The target, an ArsR family transcriptional regulator from Pseudomonadota: MDIKQAVPALGALAHASRLAIFRHLVELGPEGAFPGELIEKFELPAATLSFHLKNLAHAGLIEGEQQGRYIRYRANFQQMQGLVDYLTQHCCGGDRSKCFGK

The starting nanobody: EVQLVESGGGLVQAGGSLRLFCAASGFTFSSHIMAWLRQAPGKRREWVALILVNGLAIYAKSVKDRFTISRDNAKNTVSLQMNSLKPEDTAIYFCAKFDDDDGRQTMSWGQGTQVTVSS

The predicted pose of the binder on its target:
């Protein structure tokens, strides 16, 4: 990941609802969730949720998979790892093992 | 060639503990997200836990607080400590790695190790 990918990702996360949605999808793991489950959990209007999901997906932080007439969304763990790596690169003298112990 | 070899499975009584190991070779282990999946008889394979390169672990709700995933980059191993085992934890457990690709999160997994939890 480079700055051209990192800035849009950070911009998409710089919103309370989008950050909460992204963190929830991370906790659900690779299985993810359908929008109906997310509407119910976050008590958001369907159009609002759809806008946030599209924003997160455009930034590469989540991905959708068509399953019949519905789209299942899940966190992009590779992109999340890439963002964390980008933010911590050159941290602790370039040795990231010193940043997190062990 | 990528190889993921699971071990440590077996028969254990409910409430017991078991530790699974995965030996990885054929790729740069320290740069890959690793996971454990499981498949119970007649069911689809489901994820159990994953661990990021930096050691951050994420767990399926059904195993959170009972299972612990860890990695040893010096030995190229992933382990899964399973405590407070229940009969519903009975499954074949697979070690998995996230593949290197440009857009889709695919995983490669091994042959698996059987875990059987008796009442």
């Amino acid at each position: 990941m480079d700055i051209k990918q990192a800035v849009p990702a950070l911009g998409a996360l710089a919103h309370a609802s989008r950050l909460a949605i992204f963190r929830h999808l991370v906790e659900l793991g690779p299985e993810g969730a359908f929008p109906g489950e997310l509407i119910e959990k976050f008590e958001l209007p369907a159009a609002t949720l759809s806008f946030h999901l599209k924003n997160l997906a455009h930034a590469g932080l989540i991905e959708g998979e068509q399953q019949g007439r519905y789209i299942r969304y899940r966190a992009n763990f590779q992109q999340m790892q890439g963002l964390v790596d980008y933010l911590t690169q050159h941290c602790c003298g370039g040795d990231r093992s010193k940043c997190f112990g062990k | 060639e990528v190889q993921l070899v699971e071990s440590g499975g077996g028969l254990v009584q409910a409430g017991g503990s078991l530790r699974l190991f995965c030996a990885a070779s054929g790729f740069t282990f320290s740069s890959h997200i690793m996971a454990w999946l499981r498949q119970a008889p007649g069911k689809r394979r489901e994820w159990v836990a994953l661990i990021l390169v930096n050691g951050l672990a994420i767990y399926a709700k059904s195993v959170k607080d009972r299972f612990t995933i860890s990695r040893d980059n010096a030995k190229n191993t992933v382990s899964l400590q399973m405590n407070s085992l229940k009969p519903e934890d009975t499954a074949i457990y697979f070690c998995a790695k996230f593949d290197d690709d440009d857009g889709r999160q695919t995983m490669s997994w091994g042959q698996g190790t059987q875990v059987t939890v008796s009442s």

The site centered on a target helix carrying Phe77, Gln78, Met80 and Gln81. Beside it lay a second helix with Val26 and Leu28, the loop through Pro30, and the strand residues Glu63 and Arg74. Binding was never measured, and every structure and outcome here is a computed prediction. Residues are numbered sequentially along each chain, not by an antibody scheme.

The nanobody surrounded target Phe77 with Ile33 of CDR1, Leu50 and Ile58 of CDR2, and Phe98 of CDR3. Its framework Trp47 covered the target's Pro30 loop, while Gln105 in CDR3 hydrogen bonded to target Glu63, Arg74 and the nearby backbone. Each step was made on the current lead, initially this starting design, and judged against it.

The first change, Phe98Tyr, left predicted affinity about the same. Either ring rested against target Phe77 and Gln78, and the added hydroxyl found no partner. The change was not kept.

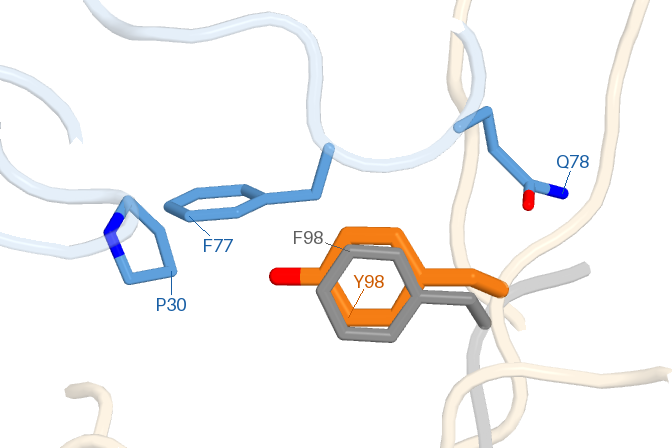
Phe98Tyr beside target Pro30, Phe77 and Gln78, with the old side chain in gray, the new one in orange and target residues in blue. Dashes in these pictures mark polar contacts in a single prediction; only those that persist from model to model count as bonds in the text.

Ile33Tyr, Ile58Leu and Asp99Gln together were computed to be strongly unfavorable. Both binder isoleucines had touched target Phe77, and the backbone of Asp99 in CDR3 had bonded to target Gln78. The variant could not be placed reliably. A tyrosine may be too large for position 33, but no single change could be blamed.

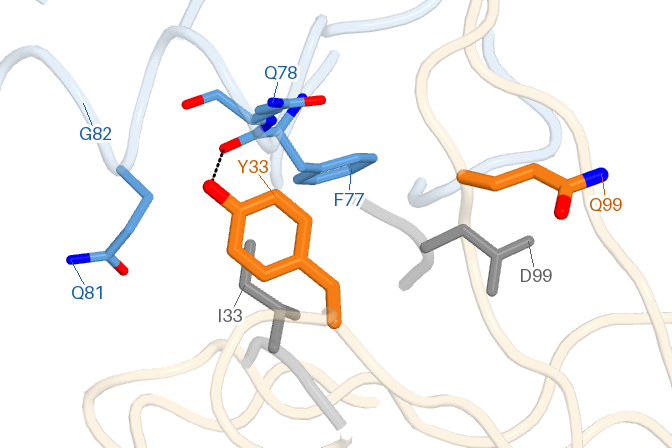
Ile33Tyr and Asp99Gln near target Phe77, Gln78 and Gln81.

With Ile58Met, Arg104His and Gln105Arg, the nanobody was predicted to bind far worse, and its position on the target became uncertain. Binder Arg104 had only grazed target Glu63, whereas Ile58 had packed against target Val26 and Phe77. A longer, charged arginine might also fail to reproduce the hydrogen bonds of binder Gln105.

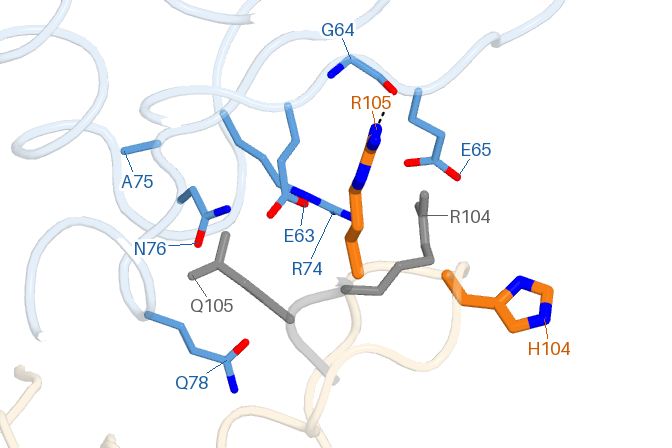
Gln105Arg and Arg104His near target Glu63, Arg74, Ala75 and Asn76.

Gly103Asn in CDR3 was computed to be neutral. The glycine had brushed target Glu63 and Asn76, and the asparagine brushed only Glu63, so the extra amide added nothing evident. The starting design remained the current lead.

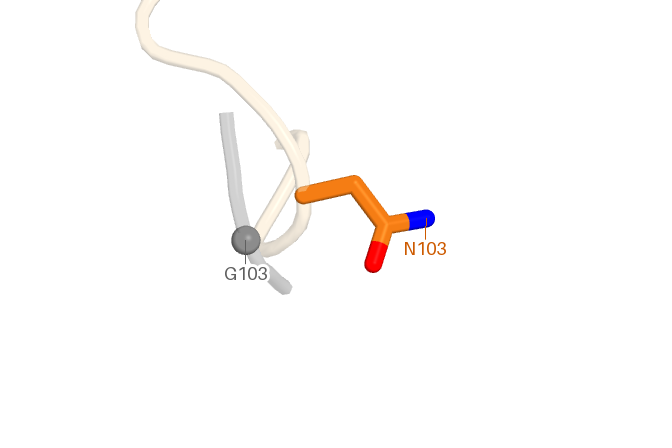
Gly103Asn, with no target residue near enough to be drawn.

Predicted affinity hardly moved with Asn54Thr in CDR2, which was set aside. The asparagine had been at the edge of contact with target Gln81, Val84 and Phe100, and threonine retained just a glancing touch on Gln81.

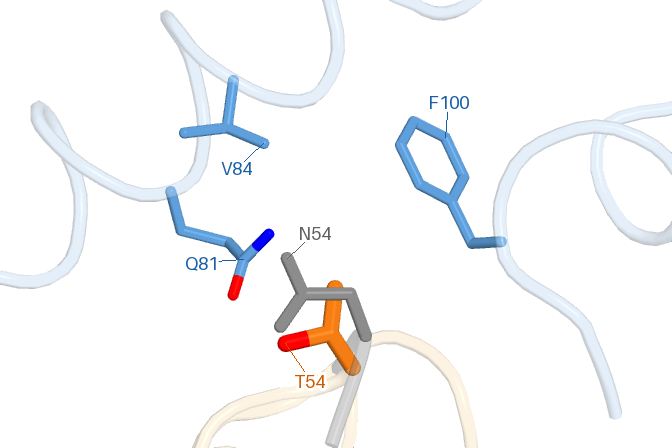
Asn54Thr with target Gln81, Val84 and Phe100.

Arg104His alone gave an equivalent predicted binder and was not retained. Both side chains skimmed target Glu63. Binder Gln105 now bonded to that glutamate through its backbone instead of its side chain, and binder Asp99 lost its bond to target Gln78. This suggested that the earlier triple had suffered from Ile58Met, Gln105Arg or both.

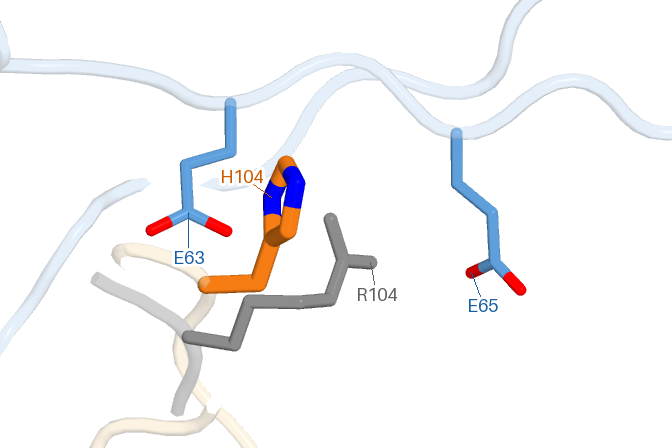
Arg104His with target Glu63 and Glu65.

The step combining Leu52Tyr, Asn54Thr and Phe98Leu was expected to reduce affinity, and it yielded no dependable binding geometry. Leu52 in CDR2 had lain against target Met80, and binder Phe98 against target Phe77 and Gln78. Since Asn54Thr alone had been neutral, reshaping those hydrophobic contacts was the likelier cause.

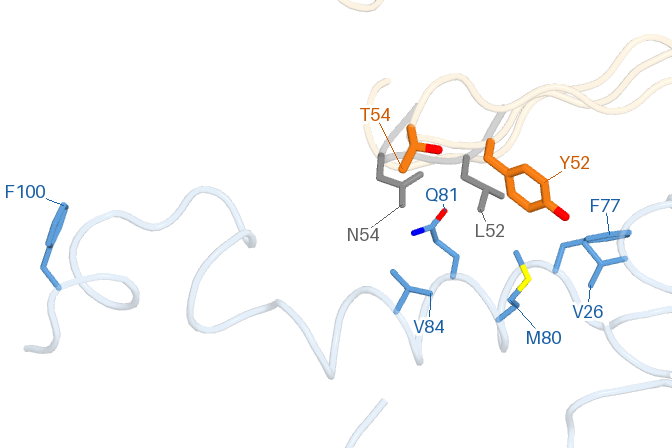
Leu52Tyr and Asn54Thr near target Phe77, Met80, Gln81 and Val84.

Leu50Ile with Leu52Lys made a much poorer predicted binder, with no settled placement. The two leucines had covered target Pro30, Phe77 and Met80. Lysine would bring a charge onto this nonpolar surface and isoleucine branches closer to the backbone, so either could have disturbed the fit.

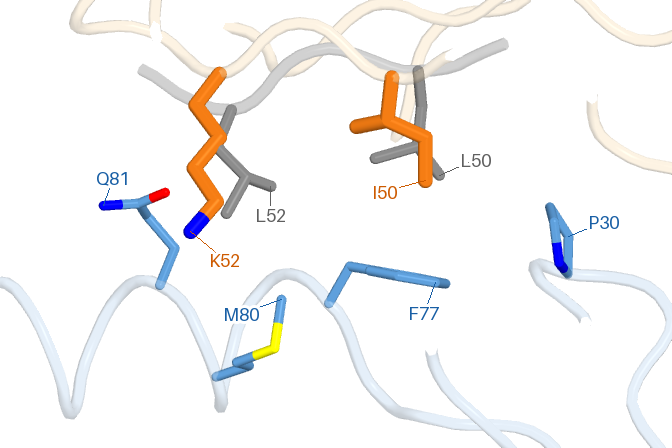
Leu52Lys and Leu50Ile against target Pro30, Phe77, Met80 and Gln81.

Val53Thr in CDR2 was predicted to bind better. Valine had packed against target Gln81 and bonded to it through the backbone. Threonine, almost the same shape but bearing a hydroxyl, preserved both contacts and added a side-chain hydrogen bond to the same glutamine. That bond probably explained the gain, and the variant became the current lead.

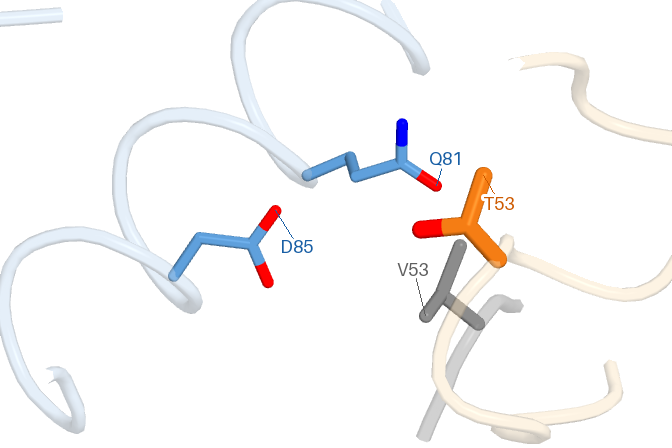
Val53Thr with target Gln81 and Asp85.

Predicted affinity was far lower after Ile33Thr, Leu50Trp and Asp99Pro, and no trustworthy complex emerged. Of two binder side chains contacting target Phe77, one became smaller and more polar and the other much bulkier, while proline would constrain the CDR3 backbone. Any of these might have been responsible.

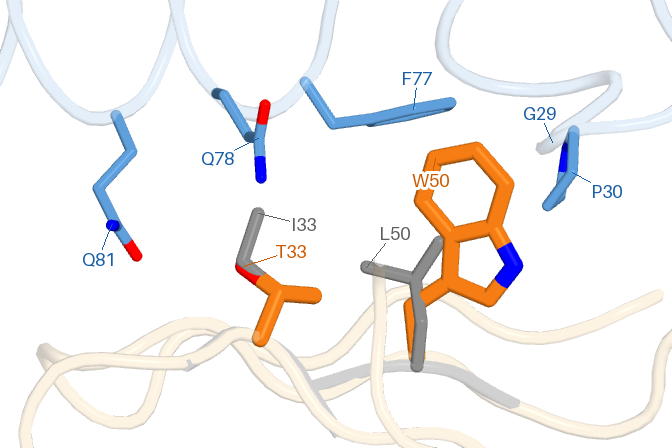
Leu50Trp and Ile33Thr, laid onto the earlier design's pose, with target Pro30, Phe77, Gln78 and Gln81.

Ile58Tyr, Asp101Asn and Gln105Phe were computed to be unfavorable as a set. Binder Tyr58 still met target Val26 but exchanged Phe77 for Met80, and binder residue 101 lost its contact with target Gln78. The new phenylalanine lay against target Glu63 and Arg74 with none of the glutamine's hydrogen bonds, plausibly a poor trade on so polar a patch.

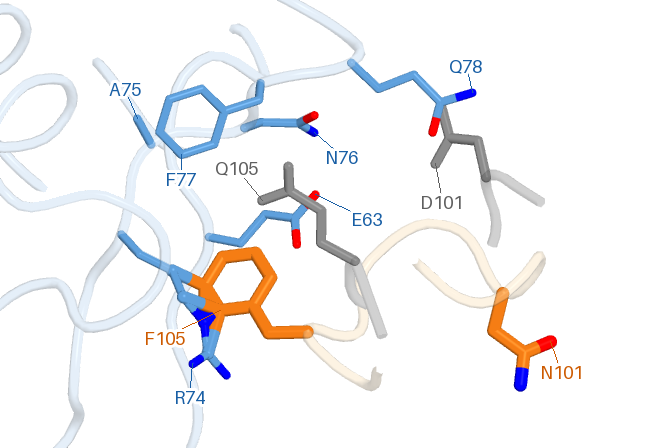
Gln105Phe and Asp101Asn near target Glu63, Arg74, Asn76 and Gln78.

A variant carrying Leu52His, Asp101Lys and Gln105Ile was predicted to bind much worse and could not be docked with confidence. In the current lead, binder Leu52 touched target Gln81 and binder Asp101 touched target Gln78. The step put a polar ring at the first, reversed the charge of the second and removed the amide at 105, leaving the cause unresolved.

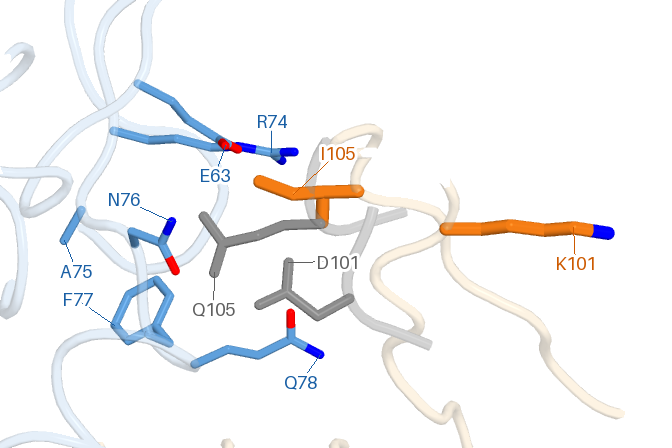
Gln105Ile and Asp101Lys, superposed on the earlier design's pose, with target Glu63, Arg74, Asn76 and Gln78.

Asp100Tyr, Arg104Lys and Met107Leu, all in CDR3, were expected to leave affinity much as it was. The tyrosine bonded to target Asn76 and packed against Gln78 and Gln79. However, binder residue 104 lost its backbone bond to target Arg74, residue 107 left target Pro30, and contacts slipped elsewhere. Gains and losses may have canceled, and the current lead stood.

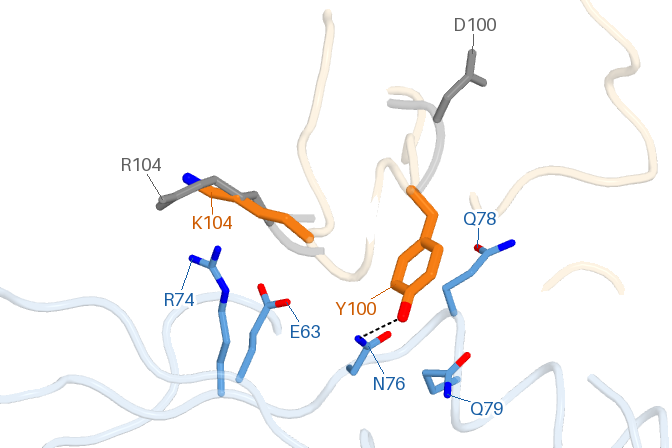
Asp100Tyr and Arg104Lys with target Glu63, Arg74, Asn76, Gln78 and Gln79.

Thr53Leu with Arg104Leu produced a poorer predicted binder. Binder residue 104 kept its backbone bond to target Arg74, but leucine at 53 could not make the side-chain bond to target Gln81, and binder Ile33 lost contact with that glutamine too. The pattern again pointed to the hydroxyl at 53.

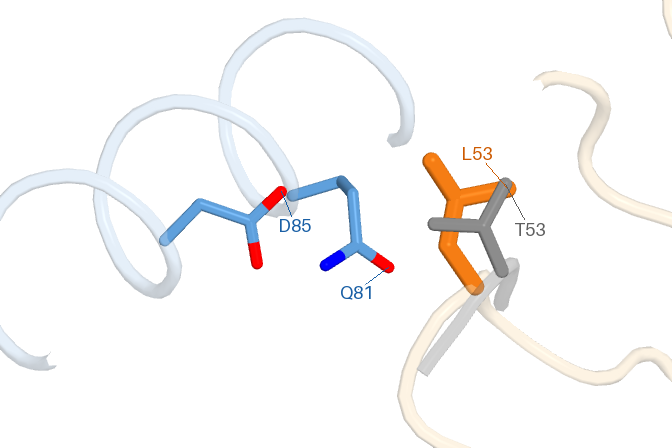
Thr53Leu with target Gln81 and Asp85.

Thr53Ser and Asn54Arg together were expected to enhance affinity, and both passed into the current lead. Serine gave up packing against target Gln81 but held both hydrogen bonds. Arginine formed a salt bridge with target Asp85, which the asparagine had scarcely reached, and the backbone of binder Ser31 gained a bond to target Gln81. These gains apparently outweighed the arginine's proximity to target Arg96, the approach of binder Glu46 to target Glu31, and a lost bond from binder Trp47 to target Leu28.

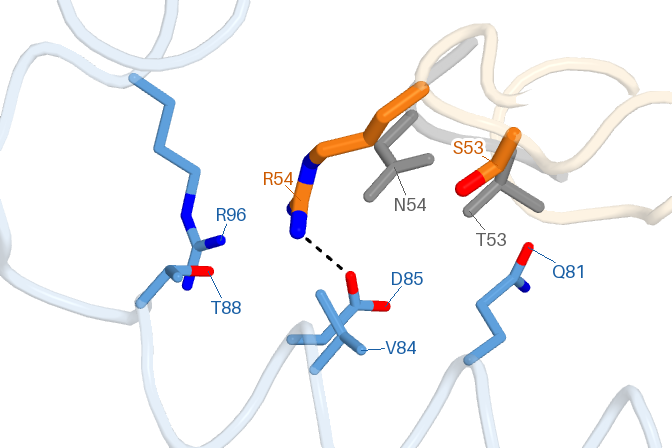
Thr53Ser and Asn54Arg with target Gln81, Val84, Asp85 and Arg96.

Leu52Ser was computed to be highly unfavorable. In the current lead the leucine only lightly touched target Met80 and Gln81, and serine still grazed Gln81, while binder Phe98 even gained a backbone bond to target Gln78. The contacts did not explain so large a loss. Perhaps leucine supports the neighboring hydrophobic cluster, which would fit the setbacks in steps containing tyrosine, lysine or histidine here.

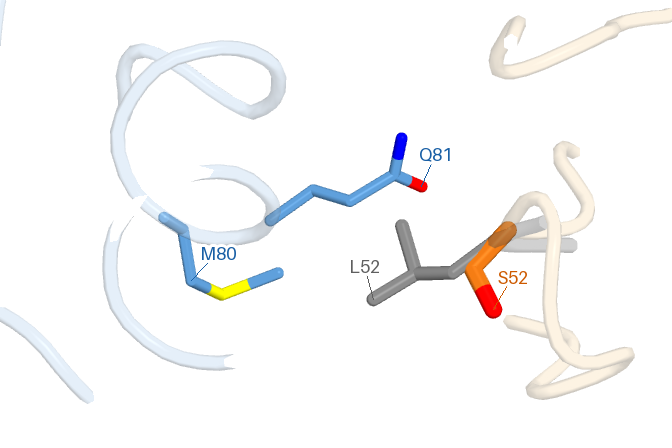
Leu52Ser beside target Met80 and Gln81.

Gly103Asn, tried again on this newer background, made no appreciable difference to predicted affinity and was dropped. Both residues stayed on the fringe of target Glu63 and Asn76, although binder Leu52 settled against target Gln81.

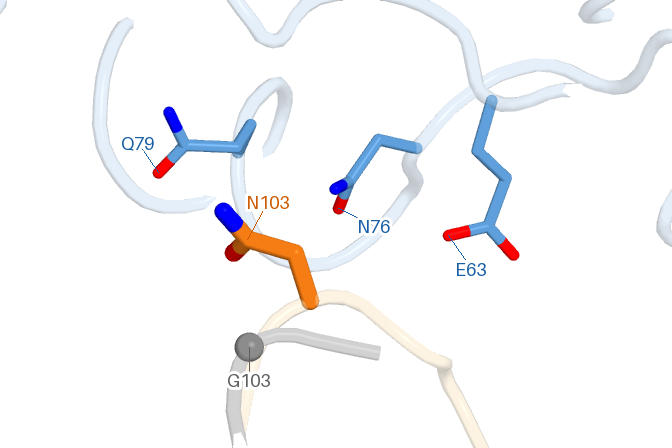
Gly103Asn with target Glu63, Asn76 and Gln79.

Ile33Tyr paired with Asp99Tyr was predicted to bind far worse, leaving no reliable arrangement to inspect. Binder Asp99 had little contact by now, while Ile33 sat against target Phe77, Gln78 and Gln81. All the steps that replaced Ile33 had fared badly, suggesting a close fit there, though it was never changed alone.

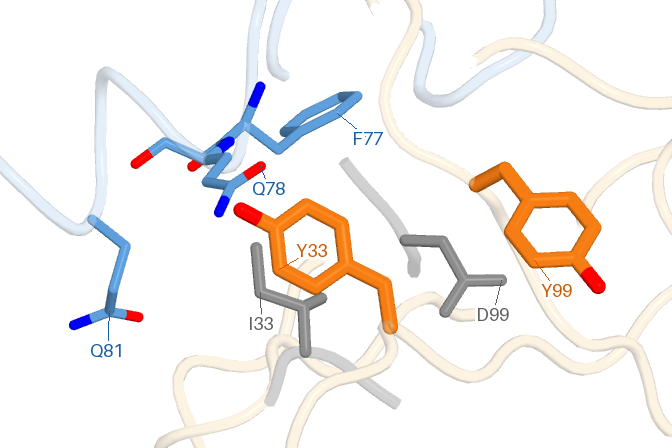
Ile33Tyr and Asp99Tyr near target Phe77, Gln78 and Gln81.

With Phe98Tyr, Asp101Asn and Met107Phe, predicted affinity was higher, and all three were kept. Binder Phe107 packed against target Pro30, where the methionine no longer held a steady contact, and aromatic rings often sit well on proline. Binder Tyr98 stayed on target Phe77, and residue 101 had no stable contact before or after. Elsewhere, binder Asp100 gained a salt bridge to target Arg74 while nearing the like charge of Glu63, and binder Gln105 lost contacts with target Glu63 and Ala75. The new ring contact and salt bridge were plausible contributors, but the changes could not be credited separately.

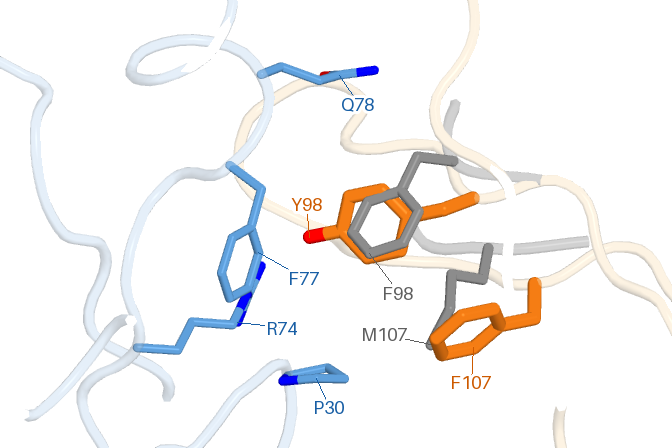
Phe98Tyr and Met107Phe with target Pro30, Arg74, Phe77 and Gln78.

That variant was the best design overall, differing from the start by Val53Ser, Asn54Arg, Phe98Tyr, Asp101Asn and Met107Phe. It was predicted to bind far better than the starting nanobody, with moderate confidence in the modelled interface.

Its sequence: EVQLVESGGGLVQAGGSLRLFCAASGFTFSSHIMAWLRQAPGKRREWVALILSRGLAIYAKSVKDRFTISRDNAKNTVSLQMNSLKPEDTAIYFCAKYDDNDGRQTFSWGQGTQVTVSS

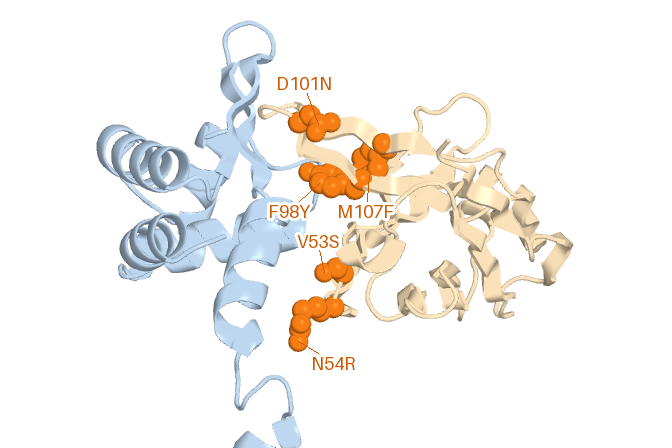
The whole final complex, with the target in pale blue, the binder in pale orange and side chains that differ from the start as orange spheres.

Against this target, the predictions favored a hydrophobic core around target Phe77 and Pro30, built from binder Ile33, Trp47, Leu50 and Ile58, with phenylalanine or tyrosine at 98 and leucine at 52. Along the target helix they favored a small hydroxyl side chain at binder position 53 for target Gln81. Arginine at 54 facing target Asp85 and phenylalanine at 107 over target Pro30 were also favored, though only within combined changes. Glutamine at binder position 105 appeared to suit the polar patch around target Arg74, while positions 103 and 104 tolerated the single changes tried without benefit. The clearest thing to avoid was shrinking binder Leu52 to serine. Combined steps also argued against losing the hydroxyl at 53, replacing Gln105, or bringing extra bulk or charge into the core.